# Mutating an antibody Fv against a bacterial NifU domain protein

The target was the bacterial NIF system FeS cluster assembly NifU N-terminal domain-containing protein.

Target sequence: MINLKIIKLASSTGNVGLKNKFTHKSSIKNSLCGDFIKTEFVVKNSKIESMRYETESCILCEASASLFSKKVKNCKINDLIKDVLKFKKLKKNMNYQLPNKFKEFSKLVDKKNFNRFNCVILPMEAFLKAFKIN

Starting Fv, numbered sequentially along each chain: VH: QVQLVQSGAEVKKPGSSVKVSCKASGYTFSYSYLHWVRQAPGQGLEWMGIIFVRDGTPYYNQRFKGRVTITADESTSTAYMELSSLRSEDTAVYYCARQNSFVSPFAYWGQGTLVTVSS VL: DIVMTQTPLSLSVTPGQPASISCRSSQSLDDDDGLKFLHWYLQKPGQSPQLLIYKESNRYSGVPDRFSGSGSGTDFTLKISRVEAEDVGVYYCMQQSPLSYTFGQGTKLEIK

Backbone model:
Amino acid sequence: MINLKIIKLASSTGNVGLKNKFTHKSSIKNSLCGDFIKTEFVVKNSKIESMRYETESCILCEASASLFSKKVKNCKINDLIKDVLKFKKLKKNMNYQLPNKFKEFSKLVDKKNFNRFNCVILPMEAFLKAFKIN
Amino acid sequence: QVQLVQSGAEVKKPGSSVKVSCKASGYTFSYSYLHWVRQAPGQGLEWMGIIFVRDGTPYYNQRFKGRVTITADESTSTAYMELSSLRSEDTAVYYCARQNSFVSPFAYWGQGTLVTVSS
Amino acid sequence: DIVMTQTPLSLSVTPGQPASISCRSSQSLDDDDGLKFLHWYLQKPGQSPQLLIYKESNRYSGVPDRFSGSGSGTDFTLKISRVEAEDVGVYYCMQQSPLSYTFGQGTKLEIK
């Protein structure tokens, strides 16, 4: 079910659009359907100053990209990697706790829509790829 | 290549219903937004509604409240718009249009379906 | 609802001359992020609408650079620097808000 909070997140454009200003970037394309996200990160003093993105994907991925781009601001890279890897554990077990940083993602990730999890994690996968994390 | 192919023209009587189809190809139907827009003869464009295809959830222009139903069938990559309780003012060309992302405009349009409502 | 008002409703232009079409909204289209969700479409005779300009000033793929868009707040303009015969049709502006999409009434462009 798509509620007003998800619609508002997907409508947010503050971090939408690549500007060719980055220290790290990535592009991920879903091999099954061609959904993609492209990201640009600016890192200063081992913290993320900004994340910008472009995506053609479902409403859940667009909302996730918007929310993630706001949550990464001022994060230390190593702390964010740990939180993203912990978030990805939900793919294997929906009973894992969300990291505190990602509690707002609870509306995007639920049992009813588990097959949509790959949509929700696409921005996080783009982050891991941009920073070369396996 | 993205393609939206609509069903053929229809002639309807007042009080009846019409269901227009829009078959999509060349992209992932399930991960997109489909819109319906109509255009009365000699008039401008009027937005009717959207469907979030994967969710099956439609949202409508309130001007059509209760008369329009938008659906999608992922197995056939086809969207439908049904307009009920037809009036002569509903005579129009009906378009489907694809929105790539929620923050993008409608870049791809079907060829249009003329619906004529006459006694 | 956001009302979109276009001026002029029609214009007749000698080939090679410029054209300018205005679109005014009943409320500001500027969002908190500084983007303007105002788009321009051309509907050529007998055809479906085609996208020309999106988000105020961005030309869509394949659109000639003689087309340009500008504006902010409530006032937006589409300019054609040198009108060609293929530019004949009806031009529409459209505002995009979440789940709310409103077109202007259209501007018919004809060749003199």

All structures and effects on binding were computational predictions, not measurements.

## Design 1: VH Val103 to Ala

Mutating VH Val103 to Ala left predicted binding unchanged. Alanine still lay against target Ser11 and Thr13, suggesting that valine's branches were dispensable. The starting Fv was retained.

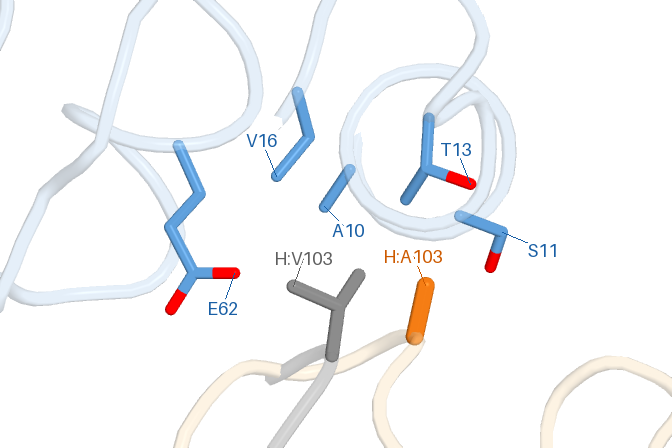
VH Val103 (gray) to Ala (orange), with target Ser11 and Thr13 in blue. Throughout, dashed lines are the polar contacts of just the one model drawn; a bond that most other predictions lack is treated as absent in the text.

## Design 2: VH Tyr33 to Leu and Phe102 to Leu

Replacing both VH Tyr33 and Phe102 with Leu reduced predicted binding, and neither mutation was kept. Tyr33 had hydrogen-bonded to target Glu62 and the Ile59 backbone, whereas leucine, lacking a hydroxyl, made no lasting contact. VH Leu102 still touched target Ile7, Ala10, Ser11 and Ile59 but lost its backbone bond to Glu62. The missing polar contacts probably mattered, although either mutation could have been responsible.

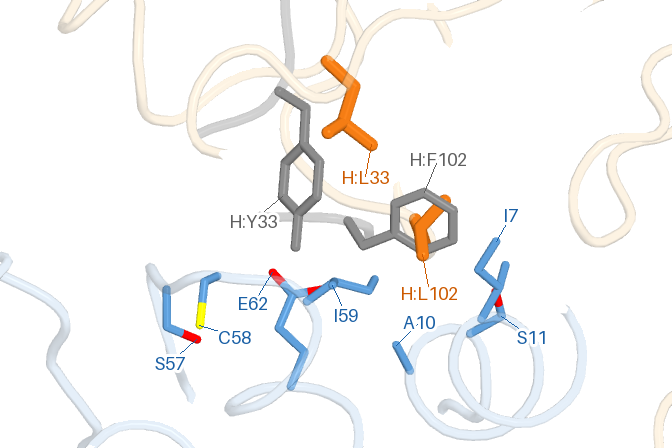
VH Tyr33 to Leu and Phe102 to Leu, near target Ile7, Ile59 and Glu62.

## Design 3: VH Asp55 to Phe

VH Asp55 to Phe was predicted to be tolerated. Aspartate had touched target Ile2 and formed a salt bridge with Arg116. The ring contacted both and also reached target Cys58, Ile59 and Leu60, so nonpolar packing may have offset the lost charge pair. Aspartate was retained.

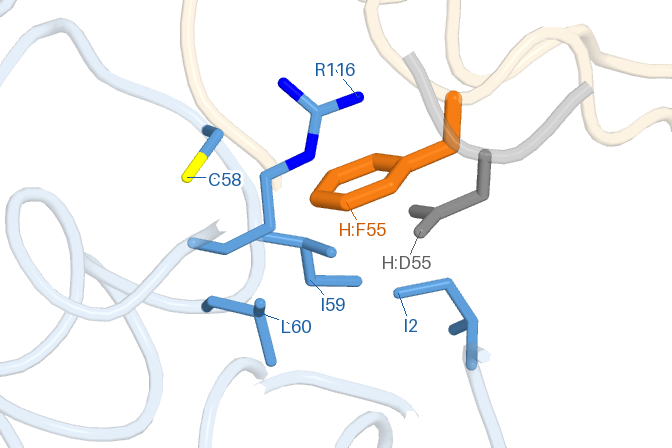
VH Asp55 to Phe, with target Ile2, Leu60 and Arg116.

## Design 4: VH Tyr59 to Glu and VL Pro98 to Gly

Combining VH Tyr59 to Glu with VL Pro98 to Gly was predicted to be severely damaging, and both were discarded. Tyrosine had bonded to the target's Ile2 backbone and rested on Ile7, while proline had grazed Ile7 and Ser11. The new complex could not be modelled reliably, so a charge beside nonpolar residues and a looser loop were only possible explanations.

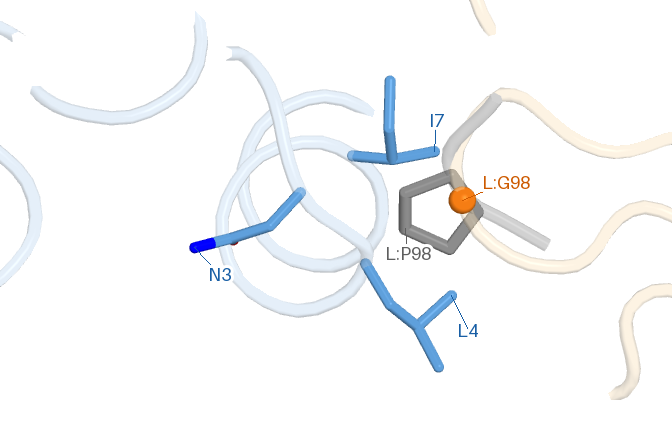
VL Pro98 to Gly near target Leu4 and Ile7, with the earlier Fv superimposed on the new pose.

## Design 5: VL Leu35 to Val

With VL Leu35 mutated to Val, predicted affinity increased, making this the best design so far. Both side chains sat against target Thr13, so the contacts did not explain the advantage of the shorter one.

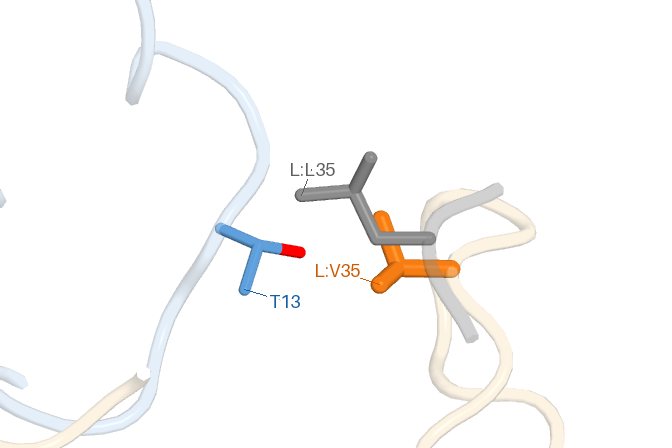
VL Leu35 to Val beside target Thr13.

## Design 6: VL Phe37 to Met and Pro98 to Thr

VL Phe37 to Met together with Pro98 to Thr was predicted to destabilize the complex. Methionine preserved the contact with target Thr13, but threonine lost proline's light touch on Ile7 and Ser11. The salt bridge from VH Arg98 to target Glu56 also disappeared as other contacts shifted, suggesting a wider rearrangement. Neither mutation was carried forward.

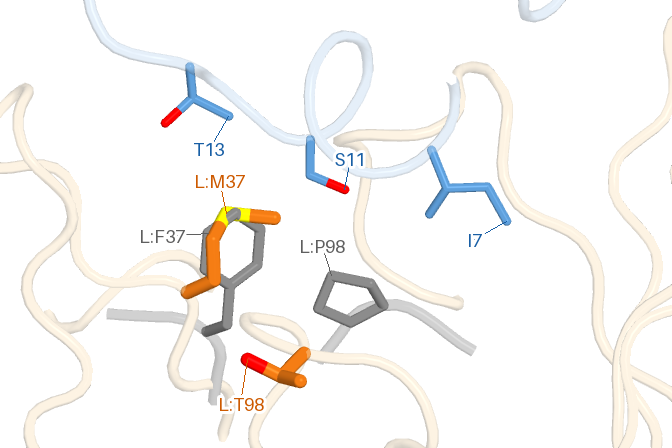
VL Phe37 to Met and Pro98 to Thr, with target Ile7, Ser11 and Thr13.

## Design 7: VH Phe52 to Met and Arg54 to Trp

Mutating VH Phe52 to Met and Arg54 to Trp sharply decreased predicted affinity, and the pair was dropped. Methionine still met target Ile2 and Ile59. Tryptophan removed a positive charge beside target Arg116 and reached Ile2, Cys58 and Ile59, but VH Asp55, VH Tyr59 and VL Leu99 lost interactions. The bulky indole may have displaced its neighbours, although methionine's share was unresolved.

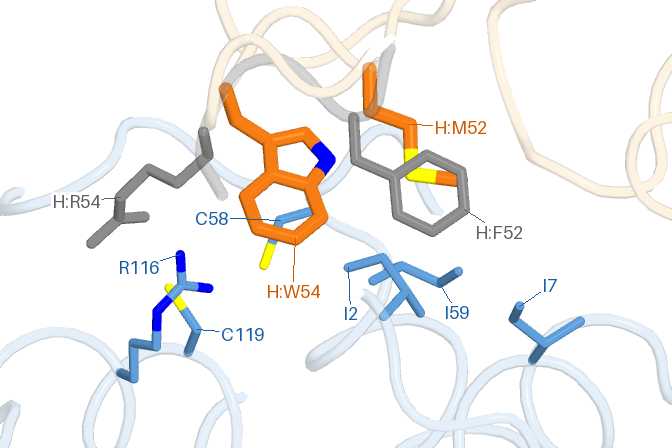
VH Phe52 to Met and Arg54 to Trp, near target Ile2, Ile59 and Arg116.

## Design 8: VL Asp33 to His

VL Asp33 to His improved predicted binding and joined VL Val35 in the best design so far. Aspartate had hydrogen-bonded to target Thr13 and the Gly14 backbone. Histidine kept only the packing against Gly14 in this comparison, so the contacts offered no clear reason for the gain.

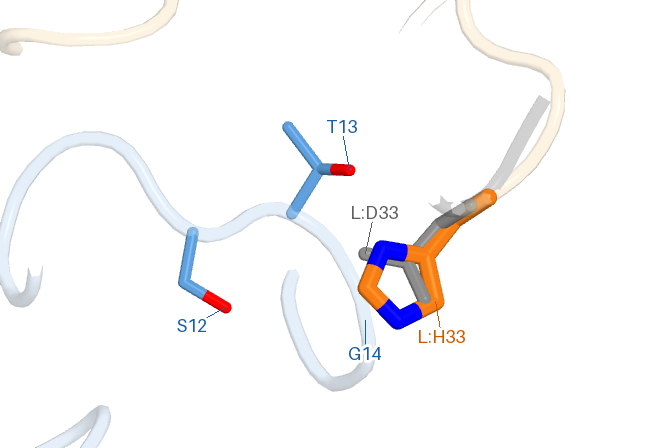
VL Asp33 to His beside target Thr13 and Gly14.

## Design 9: VH Thr28 to Leu and VL Asp31 to Thr

Pairing VH Thr28 to Leu with VL Asp31 to Thr greatly reduced predicted binding, and neither was kept. Either residue at VH position 28 merely brushed target Cys33. VL Thr31, however, lost aspartate's hydrogen bond to target Thr13, and VL Val35 lost contact there too. A weaker hold on Thr13 was a plausible cause, though the mutations were not tested separately.

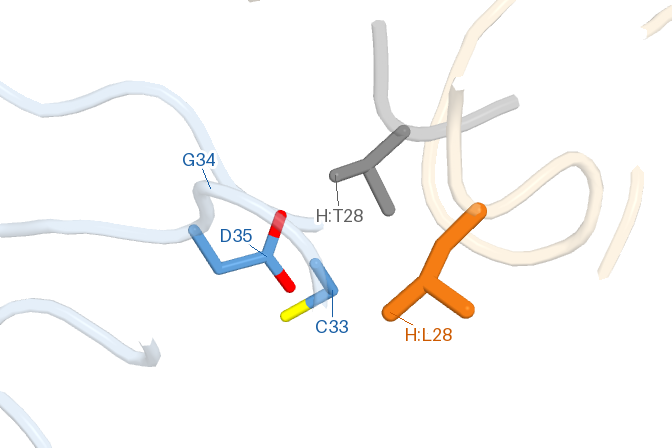
VH Thr28 to Leu, with target Cys33, Gly34 and Asp35.

## Design 10: VH Phe52 to Leu

Changing VH Phe52 to Leu left predicted affinity about the same. The ring had spanned target Ile2, Ile7 and Ile59, whereas leucine reached only Ile59. A smaller hydrophobic group apparently sufficed, but phenylalanine stayed.

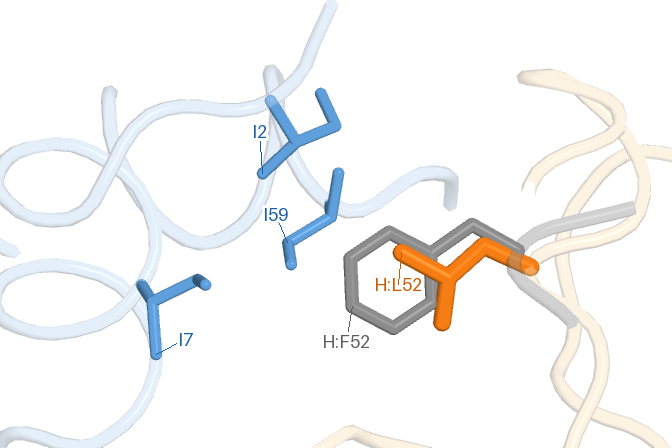
VH Phe52 to Leu among target Ile2, Ile7 and Ile59.

## Design 11: VH Asn100 to Phe and VL Pro98 to Asn

VH Asn100 to Phe with VL Pro98 to Asn was predicted to destabilize the complex strongly. Phenylalanine could not replace the amide's hydrogen bond to target Glu56, and the salt bridge from VH Arg98 to that glutamate vanished. VL Asn98 gained a bond to target Ser11. Depriving a carboxylate of its partners may have been costly, as may removing proline's rigidity. Both mutations were set aside.

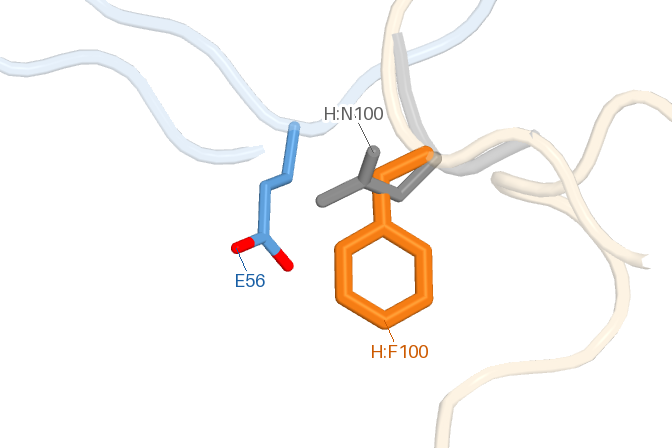
VH Asn100 to Phe beside target Glu56.

## Design 12: VL His33 to Tyr

VL His33 to Tyr was predicted to be neutral. The larger ring contacted target Thr13 as well as Gly14, but the extra packing brought no evident benefit, and histidine remained.

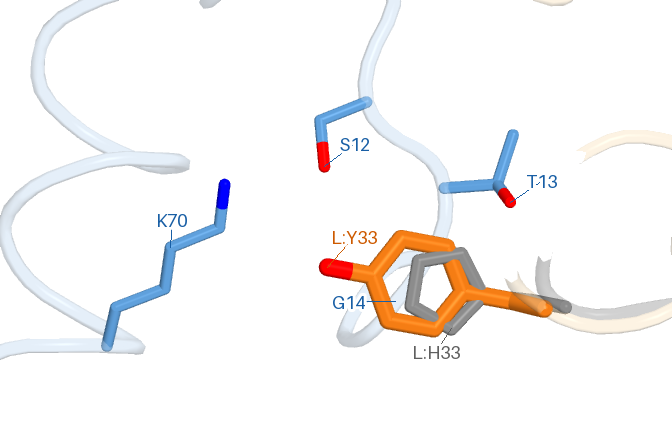
VL His33 to Tyr, with target Thr13 and Gly14.

## Design 13: VH Phe52 to Arg and Val103 to Ile

When VH Phe52 became Arg and Val103 became Ile, predicted affinity fell steeply, and neither mutation was adopted. No dependable model of the complex emerged. Phenylalanine had lain among target Ile2, Ile7 and Ile59, presumably a poor setting for a charge. Isoleucine might also have crowded valine's place against target Ser11, Thr13 and Val16.

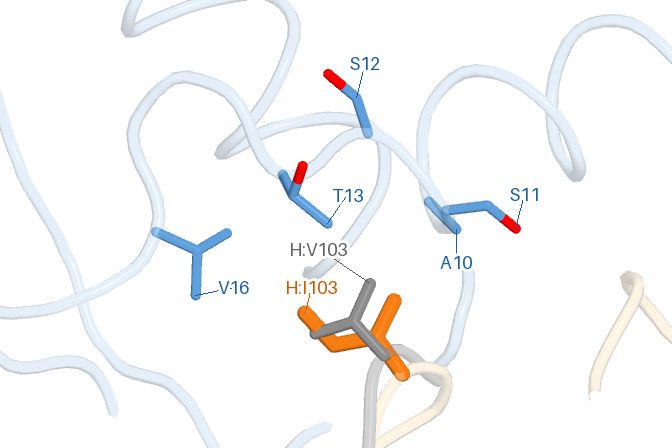
VH Val103 to Ile near target Ser11, Thr13 and Val16.

## Design 14: VH Tyr31 to Ser and Arg54 to Val

VH Tyr31 to Ser combined with Arg54 to Val was predicted to be advantageous, giving the best design so far. Tyrosine had simply leaned on target Asp35 and Ser57. The small serine hydrogen-bonded to the target's Cys33 and Asp35 backbones and the Asp35 side chain, while its own backbone bonded to that of Ser57.

Valine removed the like charge beside target Arg116, bonded to it through the backbone, and added packing on Ile2 and Cys58. VH Asp55 traded its salt bridge for a bond to the target's Ile2 backbone. New hydrogen bonds and less repulsion may both have helped, but neither mutation was isolated. Removing the charge had not been enough in design 7.

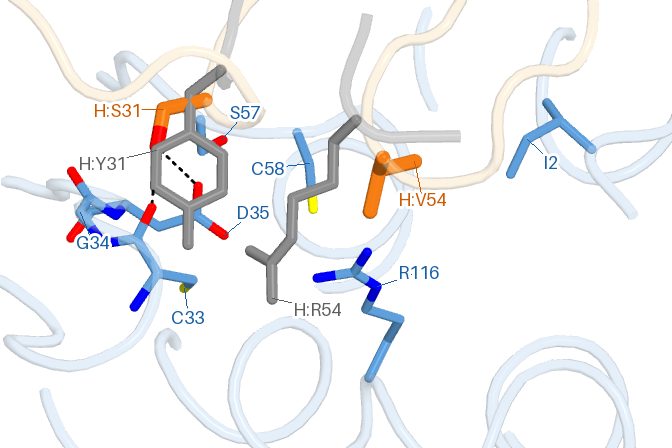
VH Tyr31 to Ser and Arg54 to Val, with target Cys33, Asp35, Ser57 and Arg116.

## Design 15: VH Ser32 to Thr

After mutation of VH Ser32 to Thr, predicted binding was unchanged. Serine had only skimmed target Ser57 and threonine made no persistent contact, suggesting a peripheral position. Serine was retained.

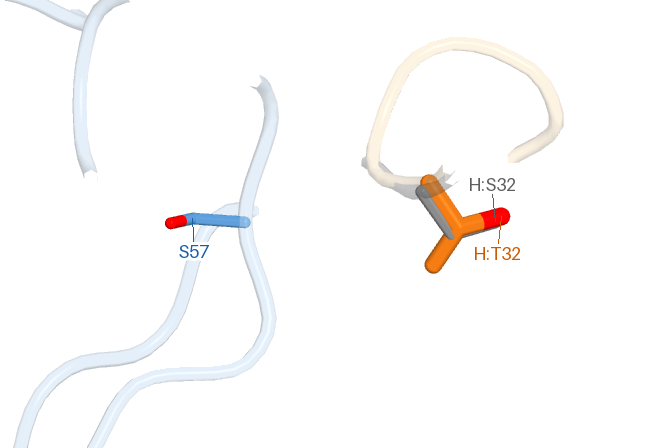
VH Ser32 to Thr near target Ser57.

## VH Ser31 and Val54 with VL His33 and Val35

Design 14 was the best overall, with predicted binding greatly improved over the start. It carried VH Tyr31 to Ser, VH Arg54 to Val, VL Asp33 to His and VL Leu35 to Val.

Final Fv: VH: QVQLVQSGAEVKKPGSSVKVSCKASGYTFSSSYLHWVRQAPGQGLEWMGIIFVVDGTPYYNQRFKGRVTITADESTSTAYMELSSLRSEDTAVYYCARQNSFVSPFAYWGQGTLVTVSS VL: DIVMTQTPLSLSVTPGQPASISCRSSQSLDDDHGVKFLHWYLQKPGQSPQLLIYKESNRYSGVPDRFSGSGSGTDFTLKISRVEAEDVGVYYCMQQSPLSYTFGQGTKLEIK

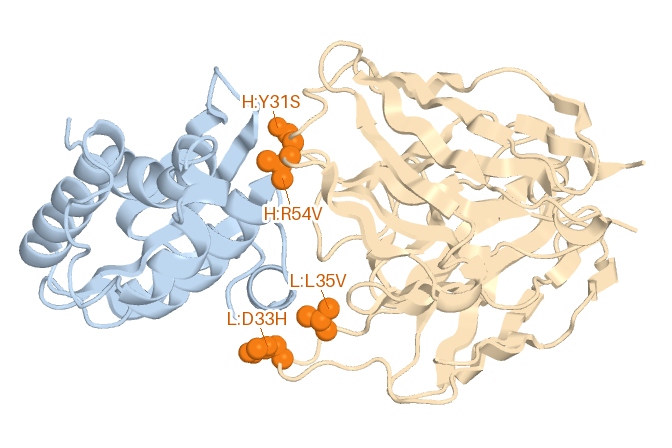
The final complex, with the target pale blue, the Fv pale orange and the mutated side chains as orange spheres.

The predictions favored a hydrophobic centre, with VH Phe52 and Phe102 covering target Ile7 and Ile59, and VH Tyr59 alongside. Polar partners surrounded it: VH Tyr33 for target Glu62, VH Arg98 and Asn100 for target Glu56, and VL Asp31 for target Thr13. Near target Thr13 and Gly14, they favored valine at VL 35 and histidine or tyrosine at VL 33. A small hydrogen-bonding residue at VH 31 was favored together with a compact, uncharged one at VH 54.

Leucine at VH 52, phenylalanine at VH 55 and alanine at VH 103 were each tolerated. On the evidence of paired mutations only, the predictions argued against placing charge in the hydrophobic centre, removing the polar partners, putting a bulky ring at VH 54 or replacing VL Pro98.